Designing a minibinder for nitrogen regulatory protein P-II

How can a small protein cover a run of hydrophobic side chains while also satisfying the backbone of an exposed strand and the charges nearby? That is the problem at this site on nitrogen regulatory protein P-II (GlnB, GlnK) from Desulfovibrionales. All structures and effects on binding described here come from computational prediction, not measurement.

Target sequence: MIKDGYELVVTIVNKGWSSTIIEASQEAGARGATVLKGRGAGLKVAALFGIPVEPEKDIILNAVPADISRQVLLAISHSAALVKPGNGIAFILPITNIVGVFEQQDG

Starting binder, 94 residues: MSFLKEYEEFPPELVESIKFTSDEIDDELLDIIAEKLDLSEEEKKELKEAMKRYVKQMIKLGPAAMMINVDNGALYIRKKGDNFDMAVYKYKNQ

Modelled complex:
């Protein structure tokens, strides 16, 4: 079934933080997550030779109803801020249509 | 659902809502944010540059909303046509 009214929350954090992000998203109402492994290519050369290059990243994708996307993003951001250097970015992309999700009766 | 009940005690405080256009990312706007979040002048300068970059990306690349974290809080920015809506959140103590 094709659906609209969804948005994609994208979170990019250093490797090792995906569990924290997933838990925060679930508490805000996200139903599932896809985790990808990534690496920051094209980031500034780590530092003048001899400092480690950019760390590996986890990318967490949450497809959520648009009316909860802000609260999901806020929960993710608040969780990441507890570690205090804030080493990630999160943003929302529009989804034109989506398939493979089921509506829940409660919300 | 635990989110609905438990966020009464946990969520950061919304301390400001601002509408702006991309050319209004200036010292006047940043002064408002800095007062609400107690930003230093260096943090204010860094935030100004980050907001300019993120807004440019939202215009060119299509993110509908982004979050910028600072030490004391977060800025949620959503694109609405040629305007941007910003919600400024302040984290609780600690």
């Amino acid at each position: 079934m094709i659906k609209d009214g969804y948005e994609l929350v994208v979170t990019i954090v250093n490797k090792g933080w995906s569990s924290t992000i997933i838990e925060a998203s679930q508490e805000a109402g996200a139903r599932g997550a896809t985790v990808l492994k990534g690496r920051g290519a094209g980031l500034k050369v780590a530092a003048l030779f001899g400092i480690p290059v950019e760390p590996e990243k986890d990318i967490i994708l949450n497809a959520v109803p648009a009316d909860i996307s802000r609260q999901v993003l806020l929960a993710i951001s608040h969780s990441a801020a507890l570690v205090k250097p804030g080493n990630g970015i999160a943003f929302i992309l529009p989804i034109t249509n989506i398939v493979g999700v089921f509506e829940q009766q409660d919300g | 659902m635990s989110f609905l009940k438990e966020y009464e005690e946990f969520p950061p405080e919304l301390v400001e809502s601002i509408k702006f256009t991309s050319d209004e990312i200036d010292d006047e706007l940043l002064d408002i944010i800095a007062e609400k979040l107690d930003l230093s002048e260096e943090e204010k300068k860094e935030l100004k540059e980050a907001m300019k970059r993120y807004v440019k990306q939202m215009i060119k690349l299509g993110p509908a909303a982004m979050m910028i974290n600072v030490d004391n809080g977060a800025l949620y920015i959503r694109k609405k046509g040629d305007n941007f809506d910003m919600a400024v959140y302040k984290y609780k103590n600690q």

Binder A64 and A65 form backbone hydrogen bonds with target I92. Binder P63 and M66 lie against the same target strand, while M67, Y76 and Y89 meet a target helix. Each variant is made from, and compared with, the best design so far, called the template. Changed positions always belong to the binder.

What does Y to D at position 76 do?

Result: Predicted affinity falls sharply. Y76 rests against target R70 and L73, and with aspartate the binder cannot be placed reliably. An acid might seem a good partner for arginine, but it probably cannot replace the ring's broad packing surface.

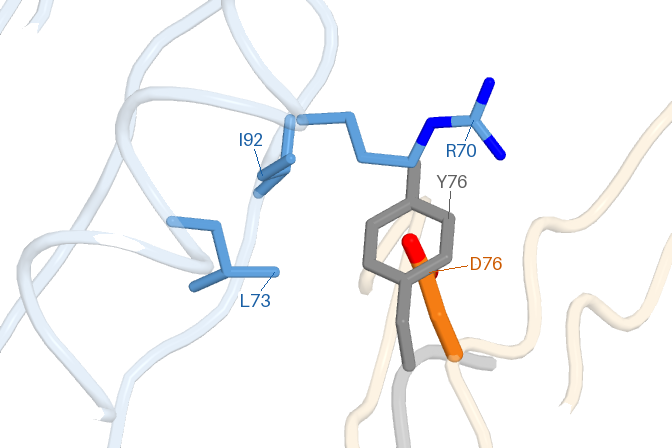
Y to D at position 76 near target R70, L73 and I92, with the old side chain gray, the new one orange and target residues blue. These views use one predicted model apiece and draw its polar contacts as dashes; the text counts only contacts that most of the models share.

How does F to Y at position 3 fare?

Result: Predicted affinity is about the same, so the template stays. In the binder's first helix, F3 only grazes target E27. Tyrosine lies against target S79 instead, with no evident benefit.

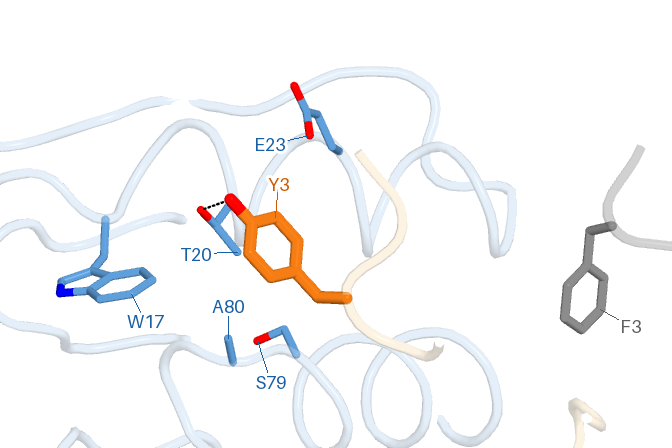
F to Y at position 3 near target E23 and S79, with the old binder overlaid on the new pose.

What follows from N to Y at position 69?

Result: The change is computed to be unfavorable. N69, on the binder's second strand, lightly touches target S77, and the variant has no dependable pose. The ring may be too bulky here.

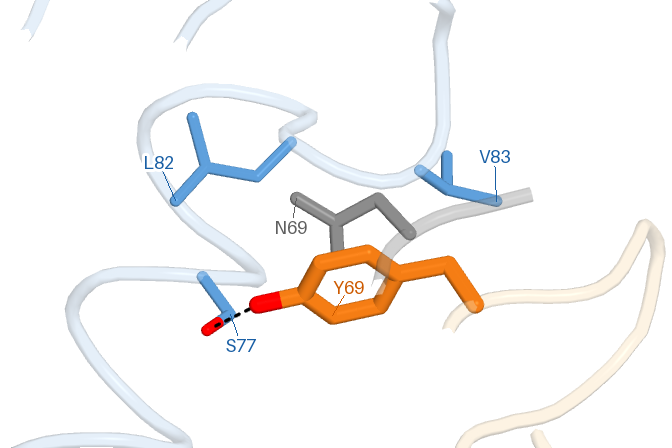
N to Y at position 69, with target S77, L82 and V83.

What about M to R at position 67?

Result: This variant is expected to be a much weaker binder. M67 reaches from the second strand to target L73, L74 and S77, whereas arginine leaves the binding mode uncertain. Burying a charge against two leucines is probably costly.

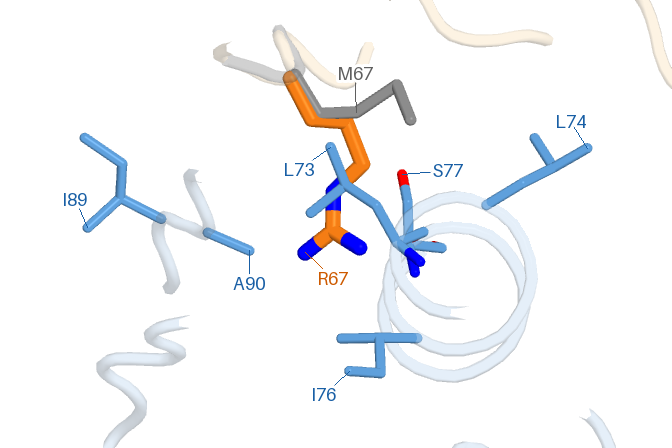
M to R at position 67 near target L73, L74 and S77, with the variant overlaid on the template's pose.

Does G to E at position 62 matter?

Result: It is expected to reduce affinity. G62 sits in a loop that skims target L93 and P94, and no clear pose emerges with glutamate. The loop may need glycine's small size or backbone freedom.

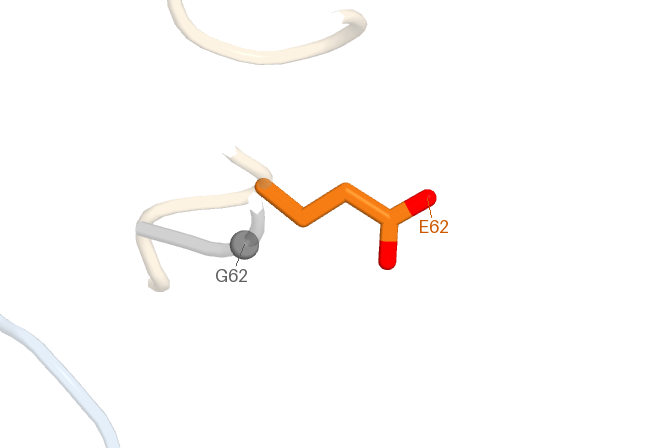
G to E at position 62, with no target residue close enough to draw.

What is the effect of Y to M at position 7?

Result: The modelled interface is essentially unchanged. Y7, in the first helix, brushes target A24 and E27, while methionine makes no lasting contact. Those light touches appear dispensable, and the template stays.

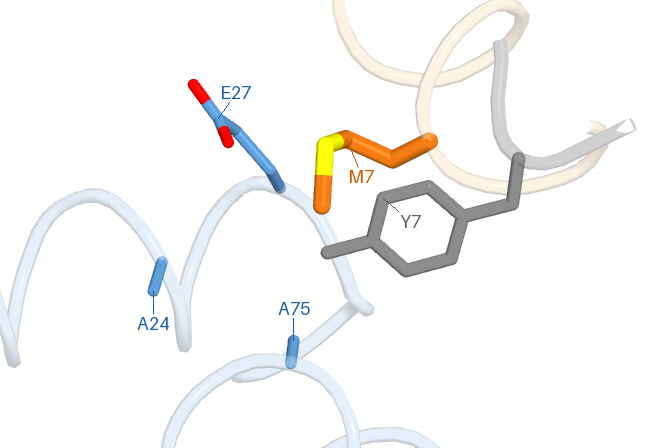
Y to M at position 7, with target A24, E27 and A75.

What happens with P to I at position 63?

Result: Predicted affinity rises sharply, and this variant becomes the template. Isoleucine keeps the loop's contacts with target F91 and L93 and adds target F49. Binder Q57 also meets F49, although binder F10 loses target H78. The larger, branched side chain plausibly fills this hydrophobic patch more completely.

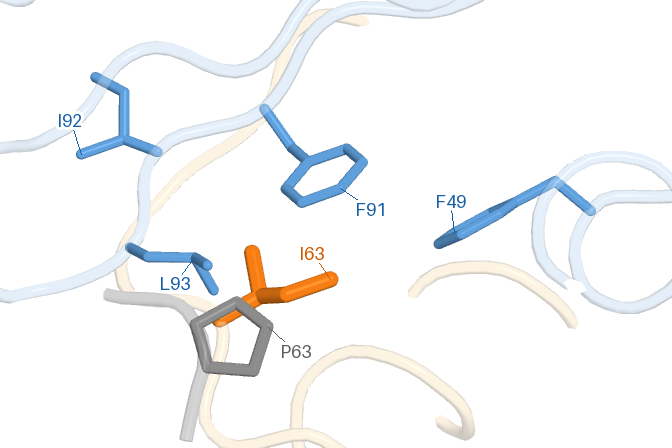
P to I at position 63, with target F49, F91 and L93.

How does A to F at position 65 compare?

Result: The modelled interface deteriorates badly. A65 both touches target I92 and pairs with its backbone, while the phenylalanine variant finds no convincing pose. A large ring probably holds the strands too far apart.

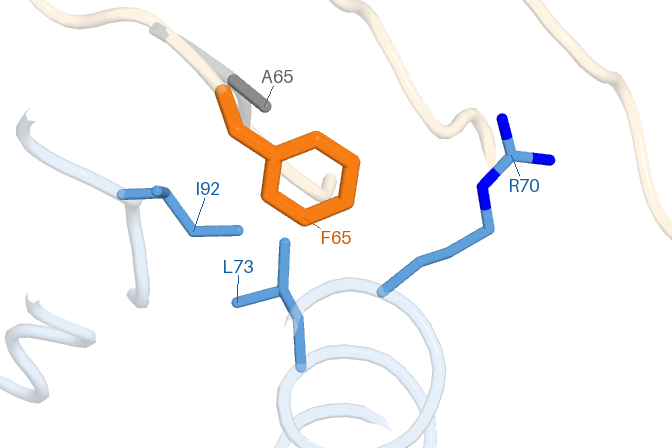
A to F at position 65 near target R70, L73 and I92, with the variant overlaid on the template's pose.

What does F to K at position 3 bring?

Result: The change is computed to be roughly neutral and is not kept. In this template F3 rests on target S79. Lysine has no stable partner, suggesting that this contact contributes little.

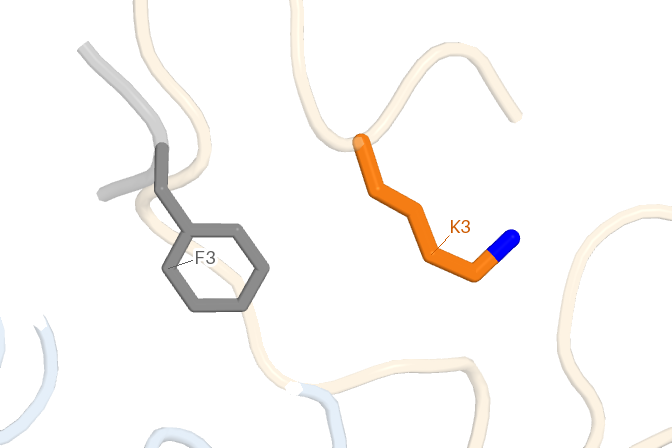
F to K at position 3, with the old binder overlaid on the new pose and no target residue close enough to draw.

How does Y to D at position 76 fare on the current template?

Result: It is again computed to be strongly unfavorable. The ring that covers target R70 and L73 is gone, and the pose becomes unreliable. The extra packing from binder I63 apparently cannot compensate.

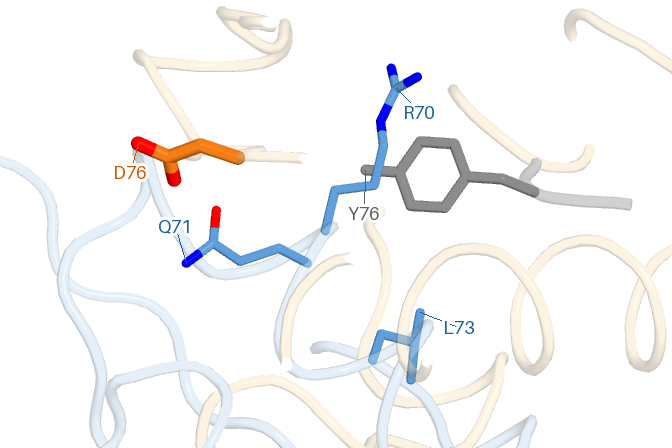
Y to D at position 76 near target R70, Q71 and L73, with the variant overlaid on the template's pose.

And N to Y at position 69 on this template?

Result: Predicted affinity falls steeply. Here N69 hydrogen-bonds to the backbone of target S77 and L82. Tyrosine still bonds to S77 and touches target V83, but loses those backbone bonds, which the compact amide seems better shaped to make. Elsewhere, binder L61 gains contact with target L48 and binder P12 loses target L74.

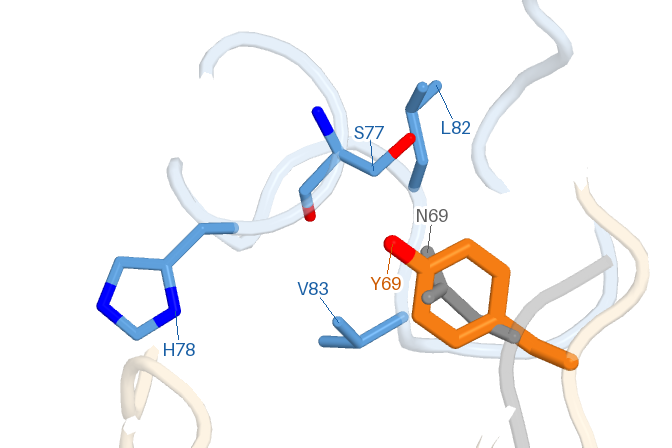
N to Y at position 69, with target S77, H78, L82 and V83.

What comes of combining L to K at position 61, D to S at position 71 and R to M at position 78?

Result: A much weaker binder is expected, with no trustworthy pose. In the template, helix residue L61 grazes target L48, F49 and L93, loop residue D71 grazes target P85, and strand residue R78 forms a salt bridge with target E7. Losing that bridge may contribute, but the three effects cannot be separated.

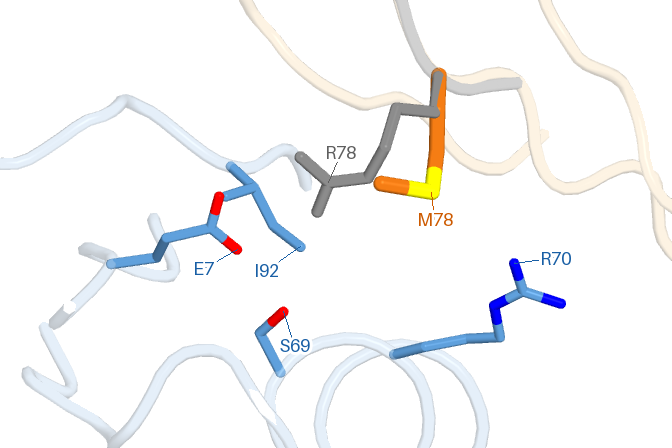
R to M at position 78 near target E7, S69 and R70, with the variant overlaid on the template's pose.

What does M to I at position 66 do?

Result: The modelled interface improves, making this the new template. M66 touches target F49 and F91 in the preceding template, and isoleucine reaches I89 as well. Binder M67 gains a backbone hydrogen bond with target A90, and binder Y91 meets target V83. Beta-branched residues favor strands, so isoleucine may steady the pairing.

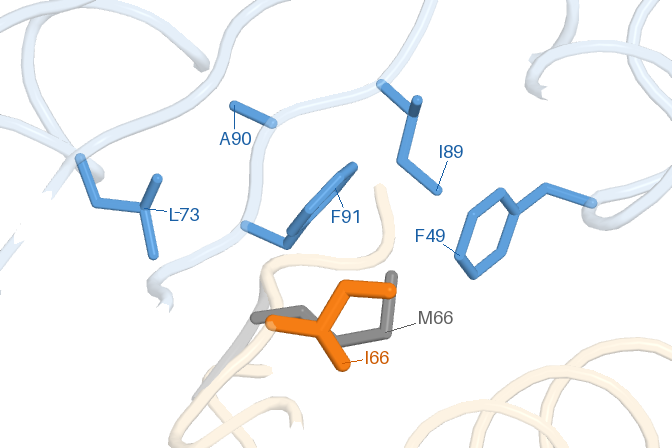
M to I at position 66, with target F49, I89 and F91.

Does L to R at position 4 make a difference?

Result: Predicted affinity holds about level, and the template stays. Neither side chain engages the target consistently from the first helix. Binder F10 gains contacts with target A75 and H78, without apparent advantage.

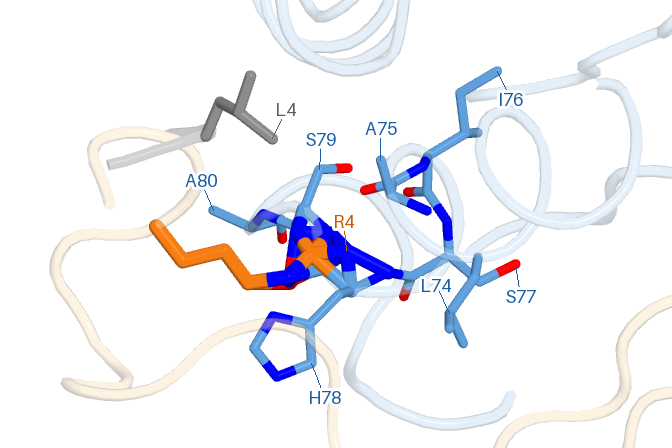
L to R at position 4 near target A75, H78 and S79, with the old binder overlaid on the new pose.

What about F to L at position 3, R to S at position 53 and Y to Q at position 76 together?

Result: The combination is expected to reduce affinity greatly. L3 meets target E23, where F3 grazed E27. Helix residue R53 lies against target F49 and bonds to its backbone, whereas serine only brushes target L48. Q76 still touches target R70 and L73 and bonds to the R70 backbone. However, binder Y89 loses its hydrogen bond to R70, and binder R78 comes close to that like charge. Disruption around either F49 or R70 could be responsible.

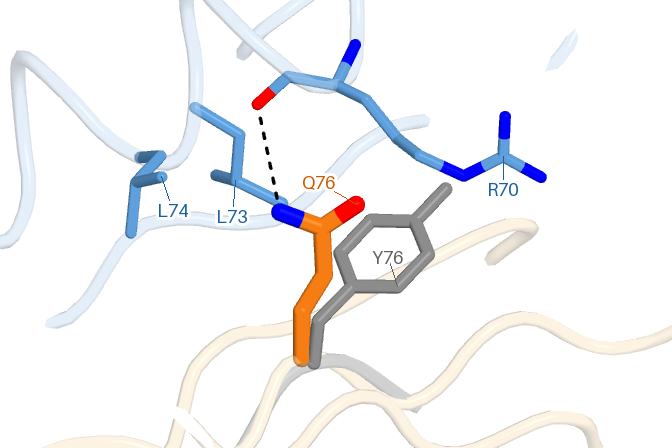
Y to Q at position 76, with target R70, L73 and L74.

What follows from R to G at position 78?

Result: Predicted affinity falls. The salt bridge to target E7 disappears and glycine makes no contact in its place, though binder F10 gains target A75 and H78. The lost charge pair is a likely cause, and glycine may also loosen the strand.

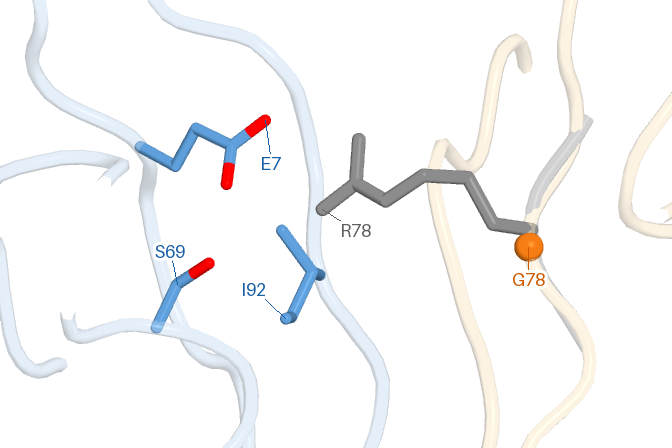
R to G at position 78, with target E7, S69 and I92.

How do F to Y at position 3, A to R at position 50 and L to V at position 75 fare together?

Result: They are expected to enhance affinity, and all three are kept. Position 3 loses its light touch on target E27, helix residue R50 newly brushes target P85, and strand position 75 has no lasting target contact before or after. Binder R53 loses its bond to the backbone of target F49. These contacts do not explain the gain, and no single change can take the credit.

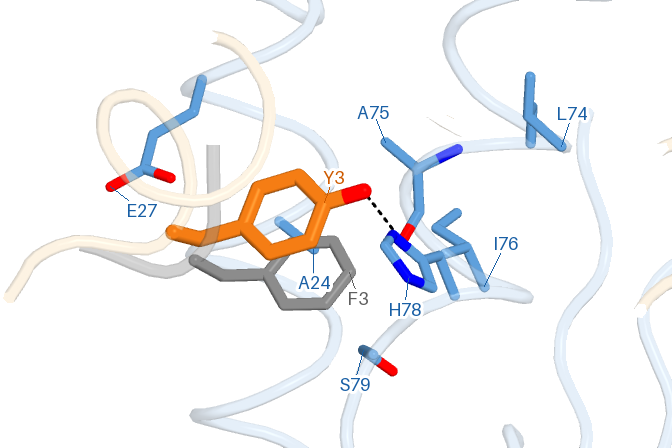
F to Y at position 3, with target E27, H78 and S79.

This variant is the best overall, carrying Y3, R50, I63, I66 and V75. Its interface is confidently modelled, and it is expected to be a much stronger binder than the start.

Final sequence: MSYLKEYEEFPPELVESIKFTSDEIDDELLDIIAEKLDLSEEEKKELKERMKRYVKQMIKLGIAAIMINVDNGAVYIRKKGDNFDMAVYKYKNQ

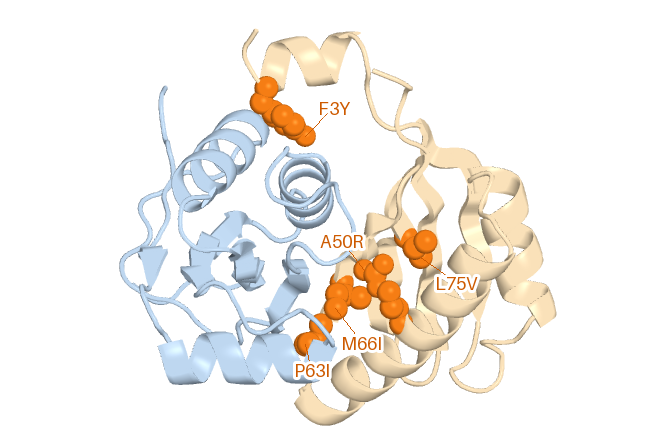
The final complex, with the target pale blue, the binder pale orange and side chains that differ from the start as orange spheres.

Against this target, the predictions favor a binder strand that pairs with the backbone of target A90 and I92, with a small residue such as alanine at position 65. They favor branched hydrophobic side chains at positions 63 and 66, where isoleucines together cover target F49, I89, F91 and L93. Binder R53, Y54 and Q57 also gather around target F49.

Along the target helix, the preferred binder residues are a nonpolar M67 and an aromatic Y76. Polar contacts complete the modelled interface: binder N69 bonds to the backbone of target S77 and L82, binder R78 pairs with target E7, and binder Y89 bonds to target R70. Positions 3, 4 and 7 appear tolerant. The predictions argue against large rings at 65 or 69, arginine at 67, acids at 62 or 76, and giving up the arginine at 78.